The target was a SpoIIAA-like protein from Cytophagales.

Target sequence: MAGFSKIYYKGKEIIYVDYQEQSEDEMITTATHLRDWLLSERKPHLRLVNITGAFAKPKFNQFIRRLGEETKDIPMKGAIVGVTGGKKALLIIYNKILGGSLKPFDSEEAAKEYLVTQSLN

Starting minibinder sequence: DLAELEELLDEDIEFLNAYKEAYKKVVKETGDPESEEAREIYNYMKDIAESIRNYRRKIKELQ

Modelled complex:
């Protein structure tokens, strides 16, 4: 599955959403896999997003908003890596507009530690 | 249909306004409107603006 996978870290399952170096269409395909998993399983989960080398464009933004609306009742603890430069300002606005709660980290290792620490809430 | 196009247009306008604020913040912090960060946001704003123009055209065609 392009960009969508399950990884295990310290005995906990993390949903890994890897947008690295993807085009807009590839990012939508990756997010579709995430959407399908979320709607099928509907369970609390840990989510790691890597957006290195990718940039959210209009069609992707509209897709993600609808994804968020469809899945807003599914609890998740989220982390994101690859947010550098101007993307930092965009993440603040993304969380505001999309109702997201992805916390940024400088590395996947730091993000995974955050995700597996304590409870989802 | 026309309602769906209007919703998509409204979403793009909301994102464009948000990206304008991000652009202003980056230019203020860097002091450089030609920085890589500023140029990335500006180029994305151009993409949104084109998307908005396309939705407006489609809406006008249905009216």
């Amino acid at each position: 599955m392009a960009g969508f996978s399950k990884i295990y870290y310290k005995g906990k399952e993390i949903i890994y959403v890897d947008y690295q170096e993807q085009s807009e269409d590839e990012m939508i395909t990756t997010a579709t896999h995430l959407r399908d998993w979320l709607l099928s399983e509907r369970k609390p989960h840990l989510r790691l997003v890597n957006i290195t080398g990718a940039f959210a464009k209009p069609k992707f933004n509209q897709f993600i908003r609808r994804l968020g609306e469809e899945t807003k009742d599914i609890p998740m603890k989220g982390a994101i890596v690859g947010v550098t430069g101007g993307k930092k300002a965009l993440l603040i606005i993304y969380n505001k507009i999309l109702g997201g709660s992805l916390k940024p980290f400088d590395s996947e290792e730091a993000a995974k530690e955050y995700l597996v620490t304590q409870s989802l809430n | 249909d026309l309602a769906e196009l209007e919703e998509l247009l409204d979403e793009d306008i909301e994102f464009l306004n948000a990206y304008k604020e991000a652009y202003k913040k980056v230019v203020k912090e860097t002091g450089d409107p030609e920085s890589e960060e500023a140029r990335e946001i500006y180029n994305y704003m151009k993409d949104i603006a084109e998307s908005i123009r396309n939705y407006r055209r489609k809406i006008k065609e249905l009216q």

All structures and binding effects described here were computed, not measured.

## Design 1: Glu7Asp/Glu14Arg

When Glu7Asp/Glu14Arg was applied to the binder, predicted binding fell sharply. In the binder's first helix, Glu7 had only grazed target Arg66, whereas Glu14 had formed a salt bridge with target Arg65 and rested against Ile97. The variant could not be placed reliably on the target. Repulsion between the new arginine and target Arg65 was a plausible cause, although neither substitution was tested alone.

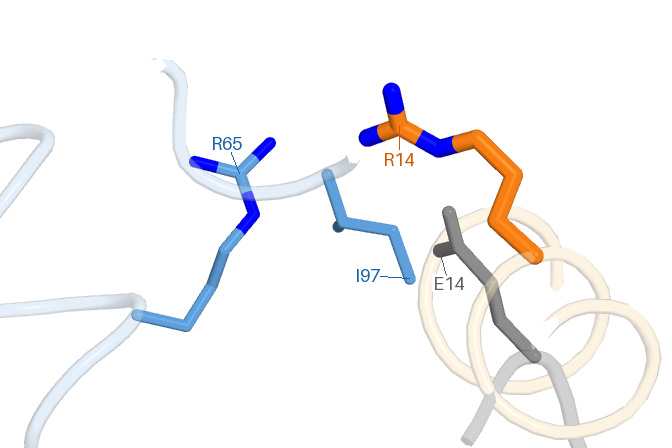
Glu14Arg is shown with the old side chain in gray, the new one in orange, and target Arg65 and Ile97 in blue. Dashes in these pictures mark polar contacts in a single prediction; some don't hold up in repeat predictions, and the text doesn't count them.

## Design 2: Glu11Asp

In the Glu11Asp variant, modelled binding was about as strong as in the starting design, which remained the running best. Binder Glu11 had touched target Arg65 and formed a salt bridge with Arg66. The shorter aspartate paired with both arginines, and binder Phe15 gained contact with target Tyr94, but these additions brought no evident benefit.

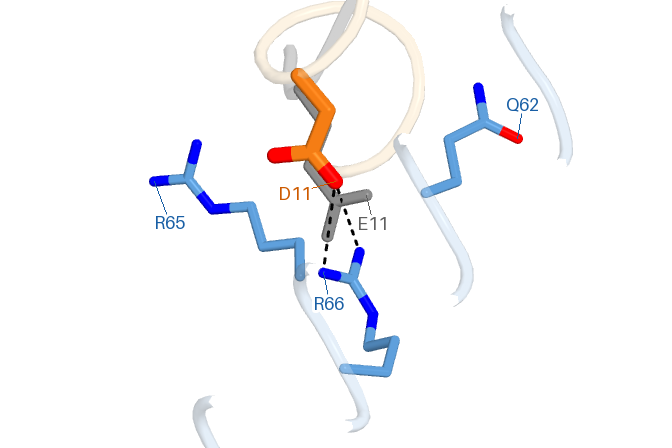
Glu11Asp is shown with target Gln62, Arg65 and Arg66.

## Design 3: Tyr19Glu

The Tyr19Glu substitution severely compromised predicted affinity. Tyr19, in the binder's first helix, had lain against target Leu90, and the variant gave no dependable model of the complex. A charged carboxylate was probably a poor replacement for an aromatic ring beside this nonpolar side chain.

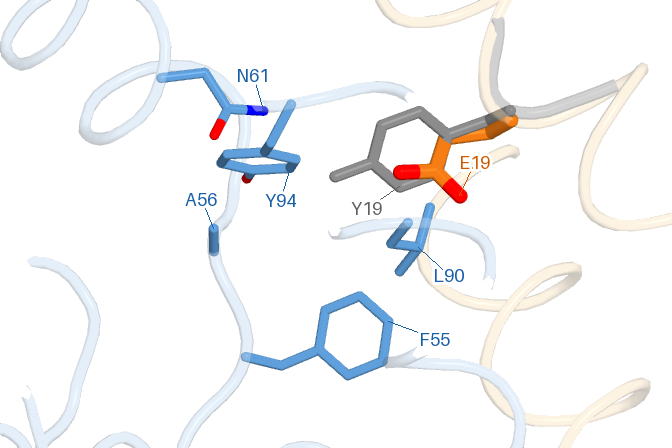
Tyr19Glu is overlaid on the earlier design's complex, with target Phe55, Ala56, Asn61, Leu90 and Tyr94.

## Design 4: Ile41Val

The Ile41Val variant was expected to bind more tightly than the starting design and became the running best. In the binder's second helix, Ile41 had scarcely reached target Gly86, whereas valine settled against it. Since glycine leaves the backbone exposed, a smaller branched side chain may have allowed a closer fit.

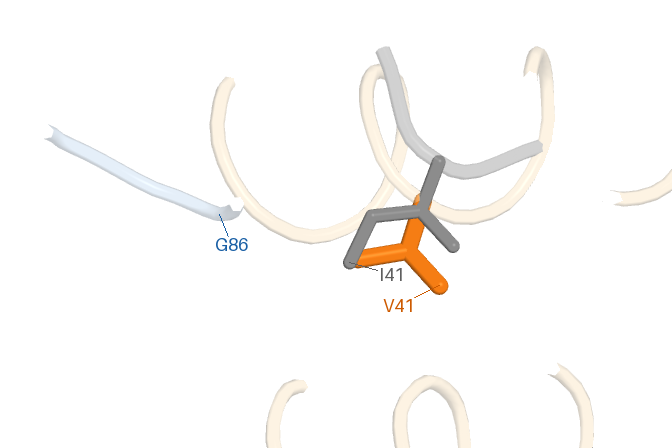
Ile41Val is shown with target Gly86.

## Design 5: Val26His

Introducing Val26His into the binder lowered its computed affinity, so valine was retained. Val26, in the first helix, had brushed target Ala89. Histidine made no lasting contact, and a salt bridge that binder Glu11 had made with target Arg65 in the running best disappeared. The larger, more polar ring may have shifted the binder, but the local contacts explained little.

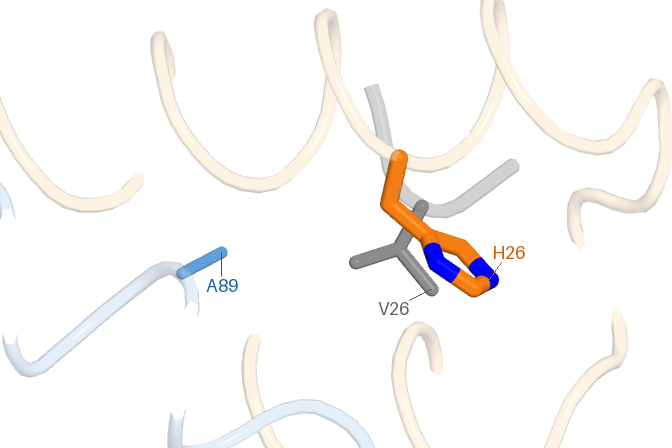
Val26His is shown with target Ala89.

## Design 6: Leu8Asn/Ala18Gln

With Leu8Asn/Ala18Gln applied to the first helix, predicted binding went up, and both substitutions were carried forward. Binder Leu8 had simply leaned on target Gln62. Asparagine kept that contact and added a backbone hydrogen bond to it, along with a hydrogen bond to target Arg66. Binder Gln18 touched target Ile93, as alanine had.

Elsewhere, binder Phe15 reached target Arg65 and binder Glu40 reached target Gly86, while binder Glu11 lost its bridge to Arg65. A polar residue at position 8 seemed to suit its polar neighbours, but the gain could not be assigned to either substitution.

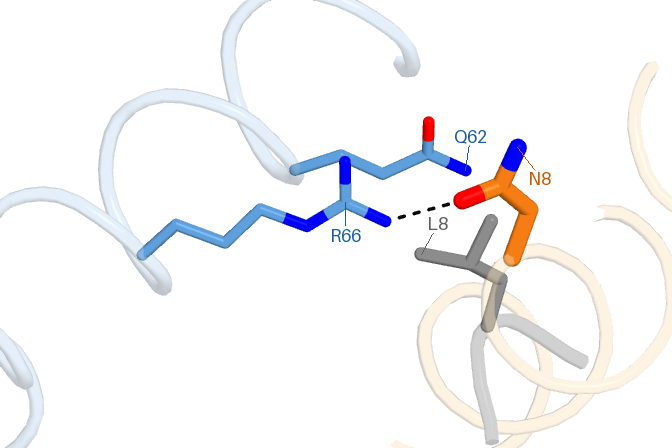
Leu8Asn is shown with target Gln62 and Arg66.

## Design 7: Tyr19Val/Glu37Leu

In the Tyr19Val/Glu37Leu variant, modelled binding was far weaker than in the running best. Binder Tyr19 had covered target Leu90 and Ile93 and hydrogen-bonded to Tyr94, while Glu37, in the binder's second helix, had touched target Gly85. No reliable arrangement emerged for the variant. Valine may have been too short to replace the ring, although the loss of Glu37 could also have contributed.

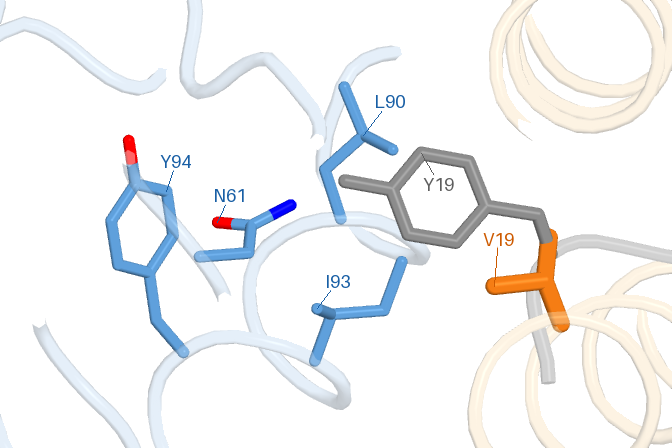
Tyr19Val is shown with target Asn61, Leu90, Ile93 and Tyr94.

## Design 8: Glu7Arg/Glu14Trp

The Glu7Arg/Glu14Trp pair boosted predicted affinity and joined the running best. Binder position 14 gave up its salt bridge with target Arg65, and tryptophan instead spread across the target's Arg65, Ile93, Lys96 and Ile97. An indole ring can cover both isoleucines and the aliphatic stems of basic residues, which probably suited this patch.

Binder Arg7 formed a salt bridge with target Glu69 and, despite their like charges, lay against target Arg66, which glutamate had only skimmed. Binder Gln18 also gained a hydrogen bond to target Lys96, while binder Asn8 lost its backbone hydrogen bond to target Gln62.

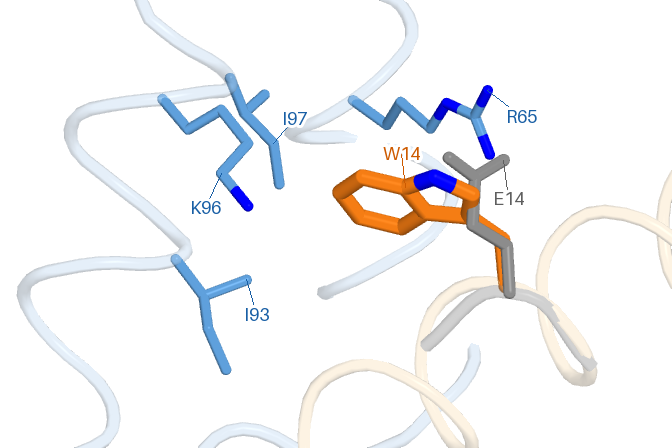
Glu14Trp is shown with target Arg65, Ile93, Lys96 and Ile97.

## Design 9: Glu11Asp

This time, the Glu11Asp variant was expected to bind more tightly than the running best, and it was kept. Binder Glu11 had by now engaged only target Arg66. Aspartate formed salt bridges with both Arg65 and Arg66 and also touched target Gln62. Nearby, binder Phe15 gained contact with target Tyr94, while binder Tyr19 lost its hydrogen bonds to target Asn61 and Tyr94 and reached Ala89. The same substitution had been neutral in Design 2, so its value apparently depended on the intervening changes.

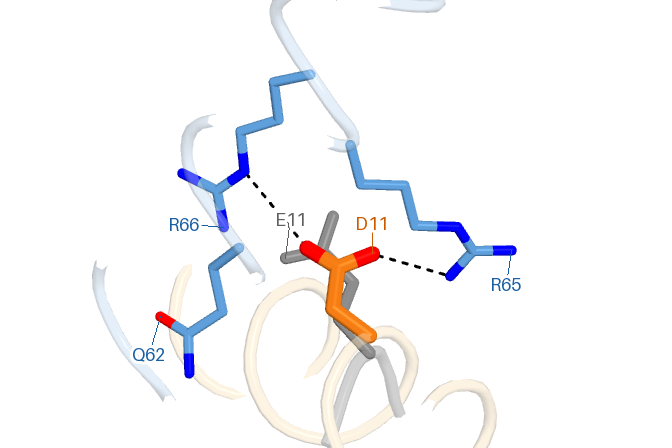
Glu11Asp is shown beside target Gln62, Arg65 and Arg66.

## Design 10: Arg7Pro/Tyr44Lys

Introducing Arg7Pro/Tyr44Lys lowered the binder's computed affinity. Proline kept little of the arginine's contact with target Arg66. In the binder's second helix, Tyr44 had rested on target Ala56 and Leu90, whereas lysine met Phe55 instead. The salt bridge from binder Asp47 to target Lys57 was also lost. Either helix distortion by proline or the removal of an aromatic surface could have been responsible.

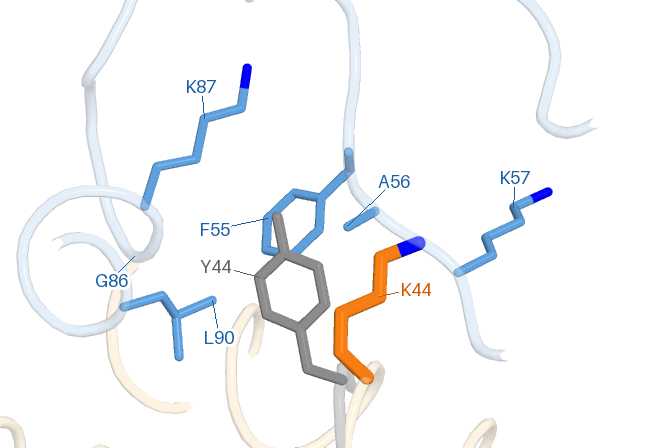
Tyr44Lys is shown with target Phe55, Ala56, Lys57, Gly86, Lys87 and Leu90.

## Design 11: Asp11Asn/Asp47Glu

When Asp11Asn/Asp47Glu was applied, predicted binding went down. Neutral Asn11 in the binder still touched target Gln62 and Arg65, but a hydrogen bond to Arg65 replaced the salt bridges to Arg65 and Arg66. In the binder's second helix, Asp47 had paired with target Lys57 and touched Pro58, and the longer glutamate traded these for contact with Phe55. Both substitutions thus removed charge pairing, a likely source of the decline.

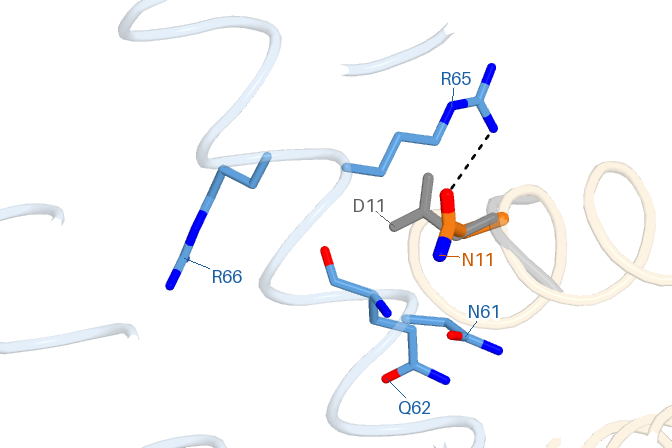
Asp11Asn is shown with target Asn61, Gln62, Arg65 and Arg66.

## Design 12: Ser51Val

In the Ser51Val variant, the modelled association was much weaker than in the running best. Serine and valine both contacted target Pro58 from the binder's second helix, but with valine present, binder Asp47 lost its hold on target Lys57 and Pro58. The branched side chain may have been too bulky for this close approach, displacing its neighbour one helical turn away.

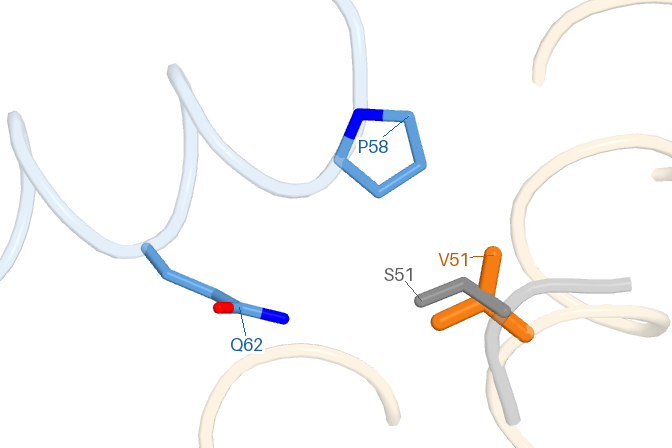
Ser51Val is shown with target Pro58 and Gln62.

## Design 13: Tyr55Ser

The Tyr55Ser substitution largely spared predicted affinity but was not adopted. Binder Tyr55, in the second helix, had touched and hydrogen-bonded to target Gln62, whereas serine made no persistent contact. That interaction appeared to be dispensable.

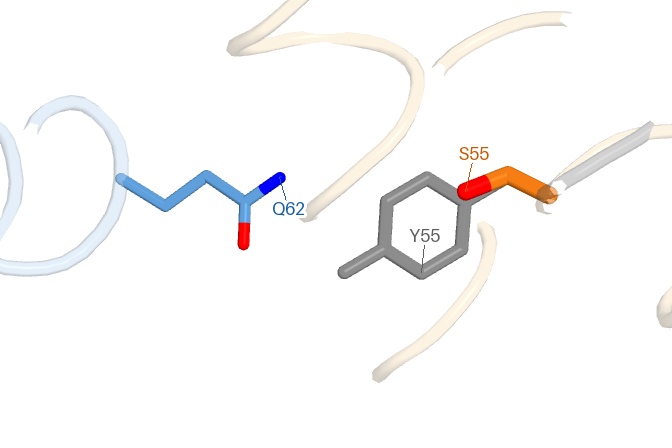
Tyr55Ser is shown with target Gln62.

## Design 14: Glu40Asp

The Glu40Asp variant was expected to bind about as well as the running best, so glutamate stayed. From the binder's second helix, either acid rested against target Gly86 and hydrogen-bonded to its backbone, suggesting that this difference in length mattered little.

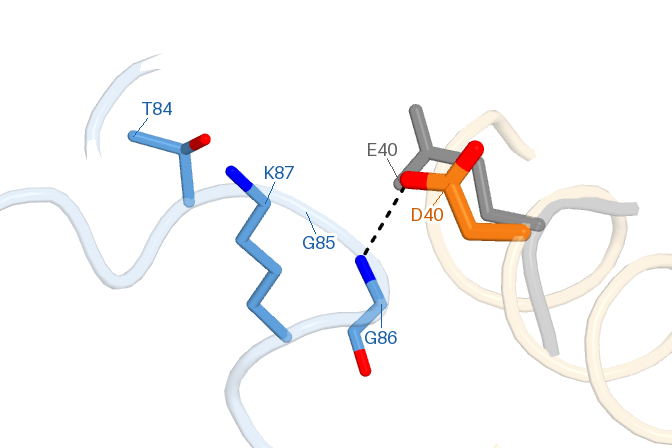
Glu40Asp is shown with target Thr84, Gly85, Gly86 and Lys87.

## Design 15: Trp14Glu

Introducing Trp14Glu greatly lowered the binder's computed affinity. Glutamate restored the original salt bridge with target Arg65 but surrendered the ring's coverage of Arg65, Ile93 and Ile97. Binder Phe15 also drew away from target Arg65 and Ile93. This reversion isolated position 14 and suggested that broad packing was worth more there than a charge pair.

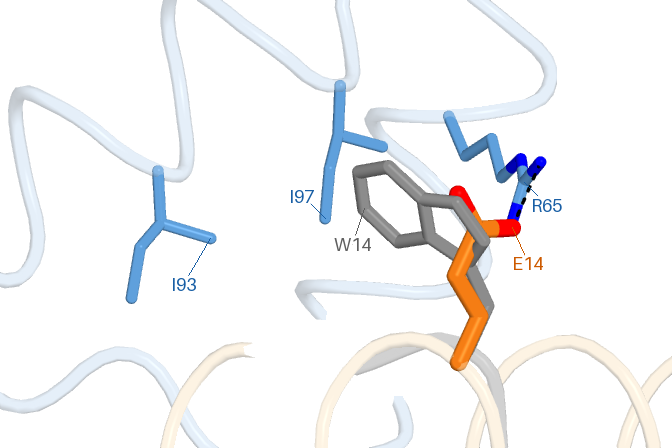
Trp14Glu is shown with target Arg65, Ile93 and Ile97.

## Design 16: Asn8Ser/Tyr19Phe

With Asn8Ser/Tyr19Phe applied, predicted binding rose, and both substitutions were kept. Binder Ser8 preserved the hydrogen bond to target Arg66 but no longer touched Gln62. Binder Phe19 remained against target Leu90 and Ile93 while leaving Ala89. Elsewhere, binder Glu4 gained a salt bridge with target Arg66, and binder Tyr44 lost contact with target Leu90. Binder Tyr19 had already lost its hydrogen bonds to the target, so shedding its hydroxyl may have helped, though the substitutions were not tested separately.

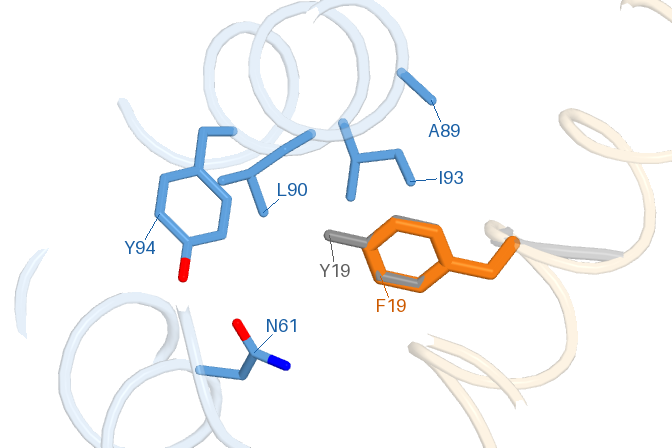
Tyr19Phe is shown with target Asn61, Ala89, Leu90, Ile93 and Tyr94.

## The final design

Design 16 was the best overall, with a confidently modelled interface and far better predicted binding than the starting design. It carried Glu7Arg/Leu8Ser/Glu11Asp/Glu14Trp/Ala18Gln/Tyr19Phe/Ile41Val.

Final sequence: DLAELERSLDDDIWFLNQFKEAYKKVVKETGDPESEEAREVYNYMKDIAESIRNYRRKIKELQ

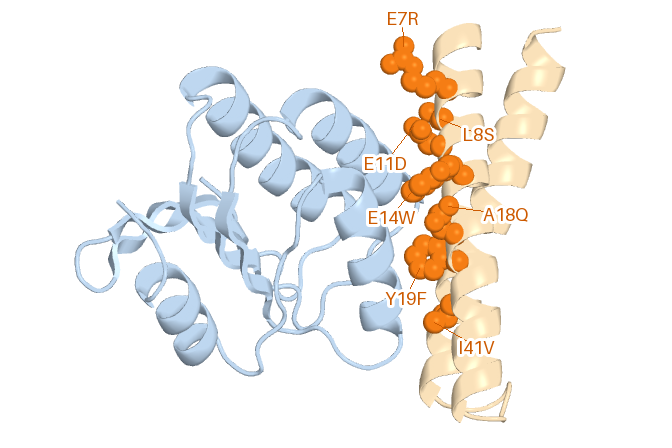
The final complex is shown with the target in pale blue, the binder in pale orange, and side chains that differ from the start as orange spheres.

On the binder's first helix, the predictions favored aromatic side chains at positions 14 and 19. Together with the unvaried Phe15, these covered the target's Leu90, Ile93, Tyr94 and Ile97. Beside this patch, target Arg65 and Arg66 were best served by a short acid at binder position 11, accompanied by a small hydrogen-bonding residue at 8. On the binder's second helix, the preferred residues were compact: valine at 41 against target Gly86, and serine at 51 against target Pro58, with binder Asp47 paired to target Lys57. Binder positions 40 and 55 tolerated the shorter residues tried.

The predictions disfavored glutamate at binder positions 14 and 19, histidine at 26 and valine at 51. Evidence against proline at 7, asparagine at 11, arginine at 14, valine at 19, leucine at 37, lysine at 44 and glutamate at 47 was less certain, because each appeared only alongside another substitution.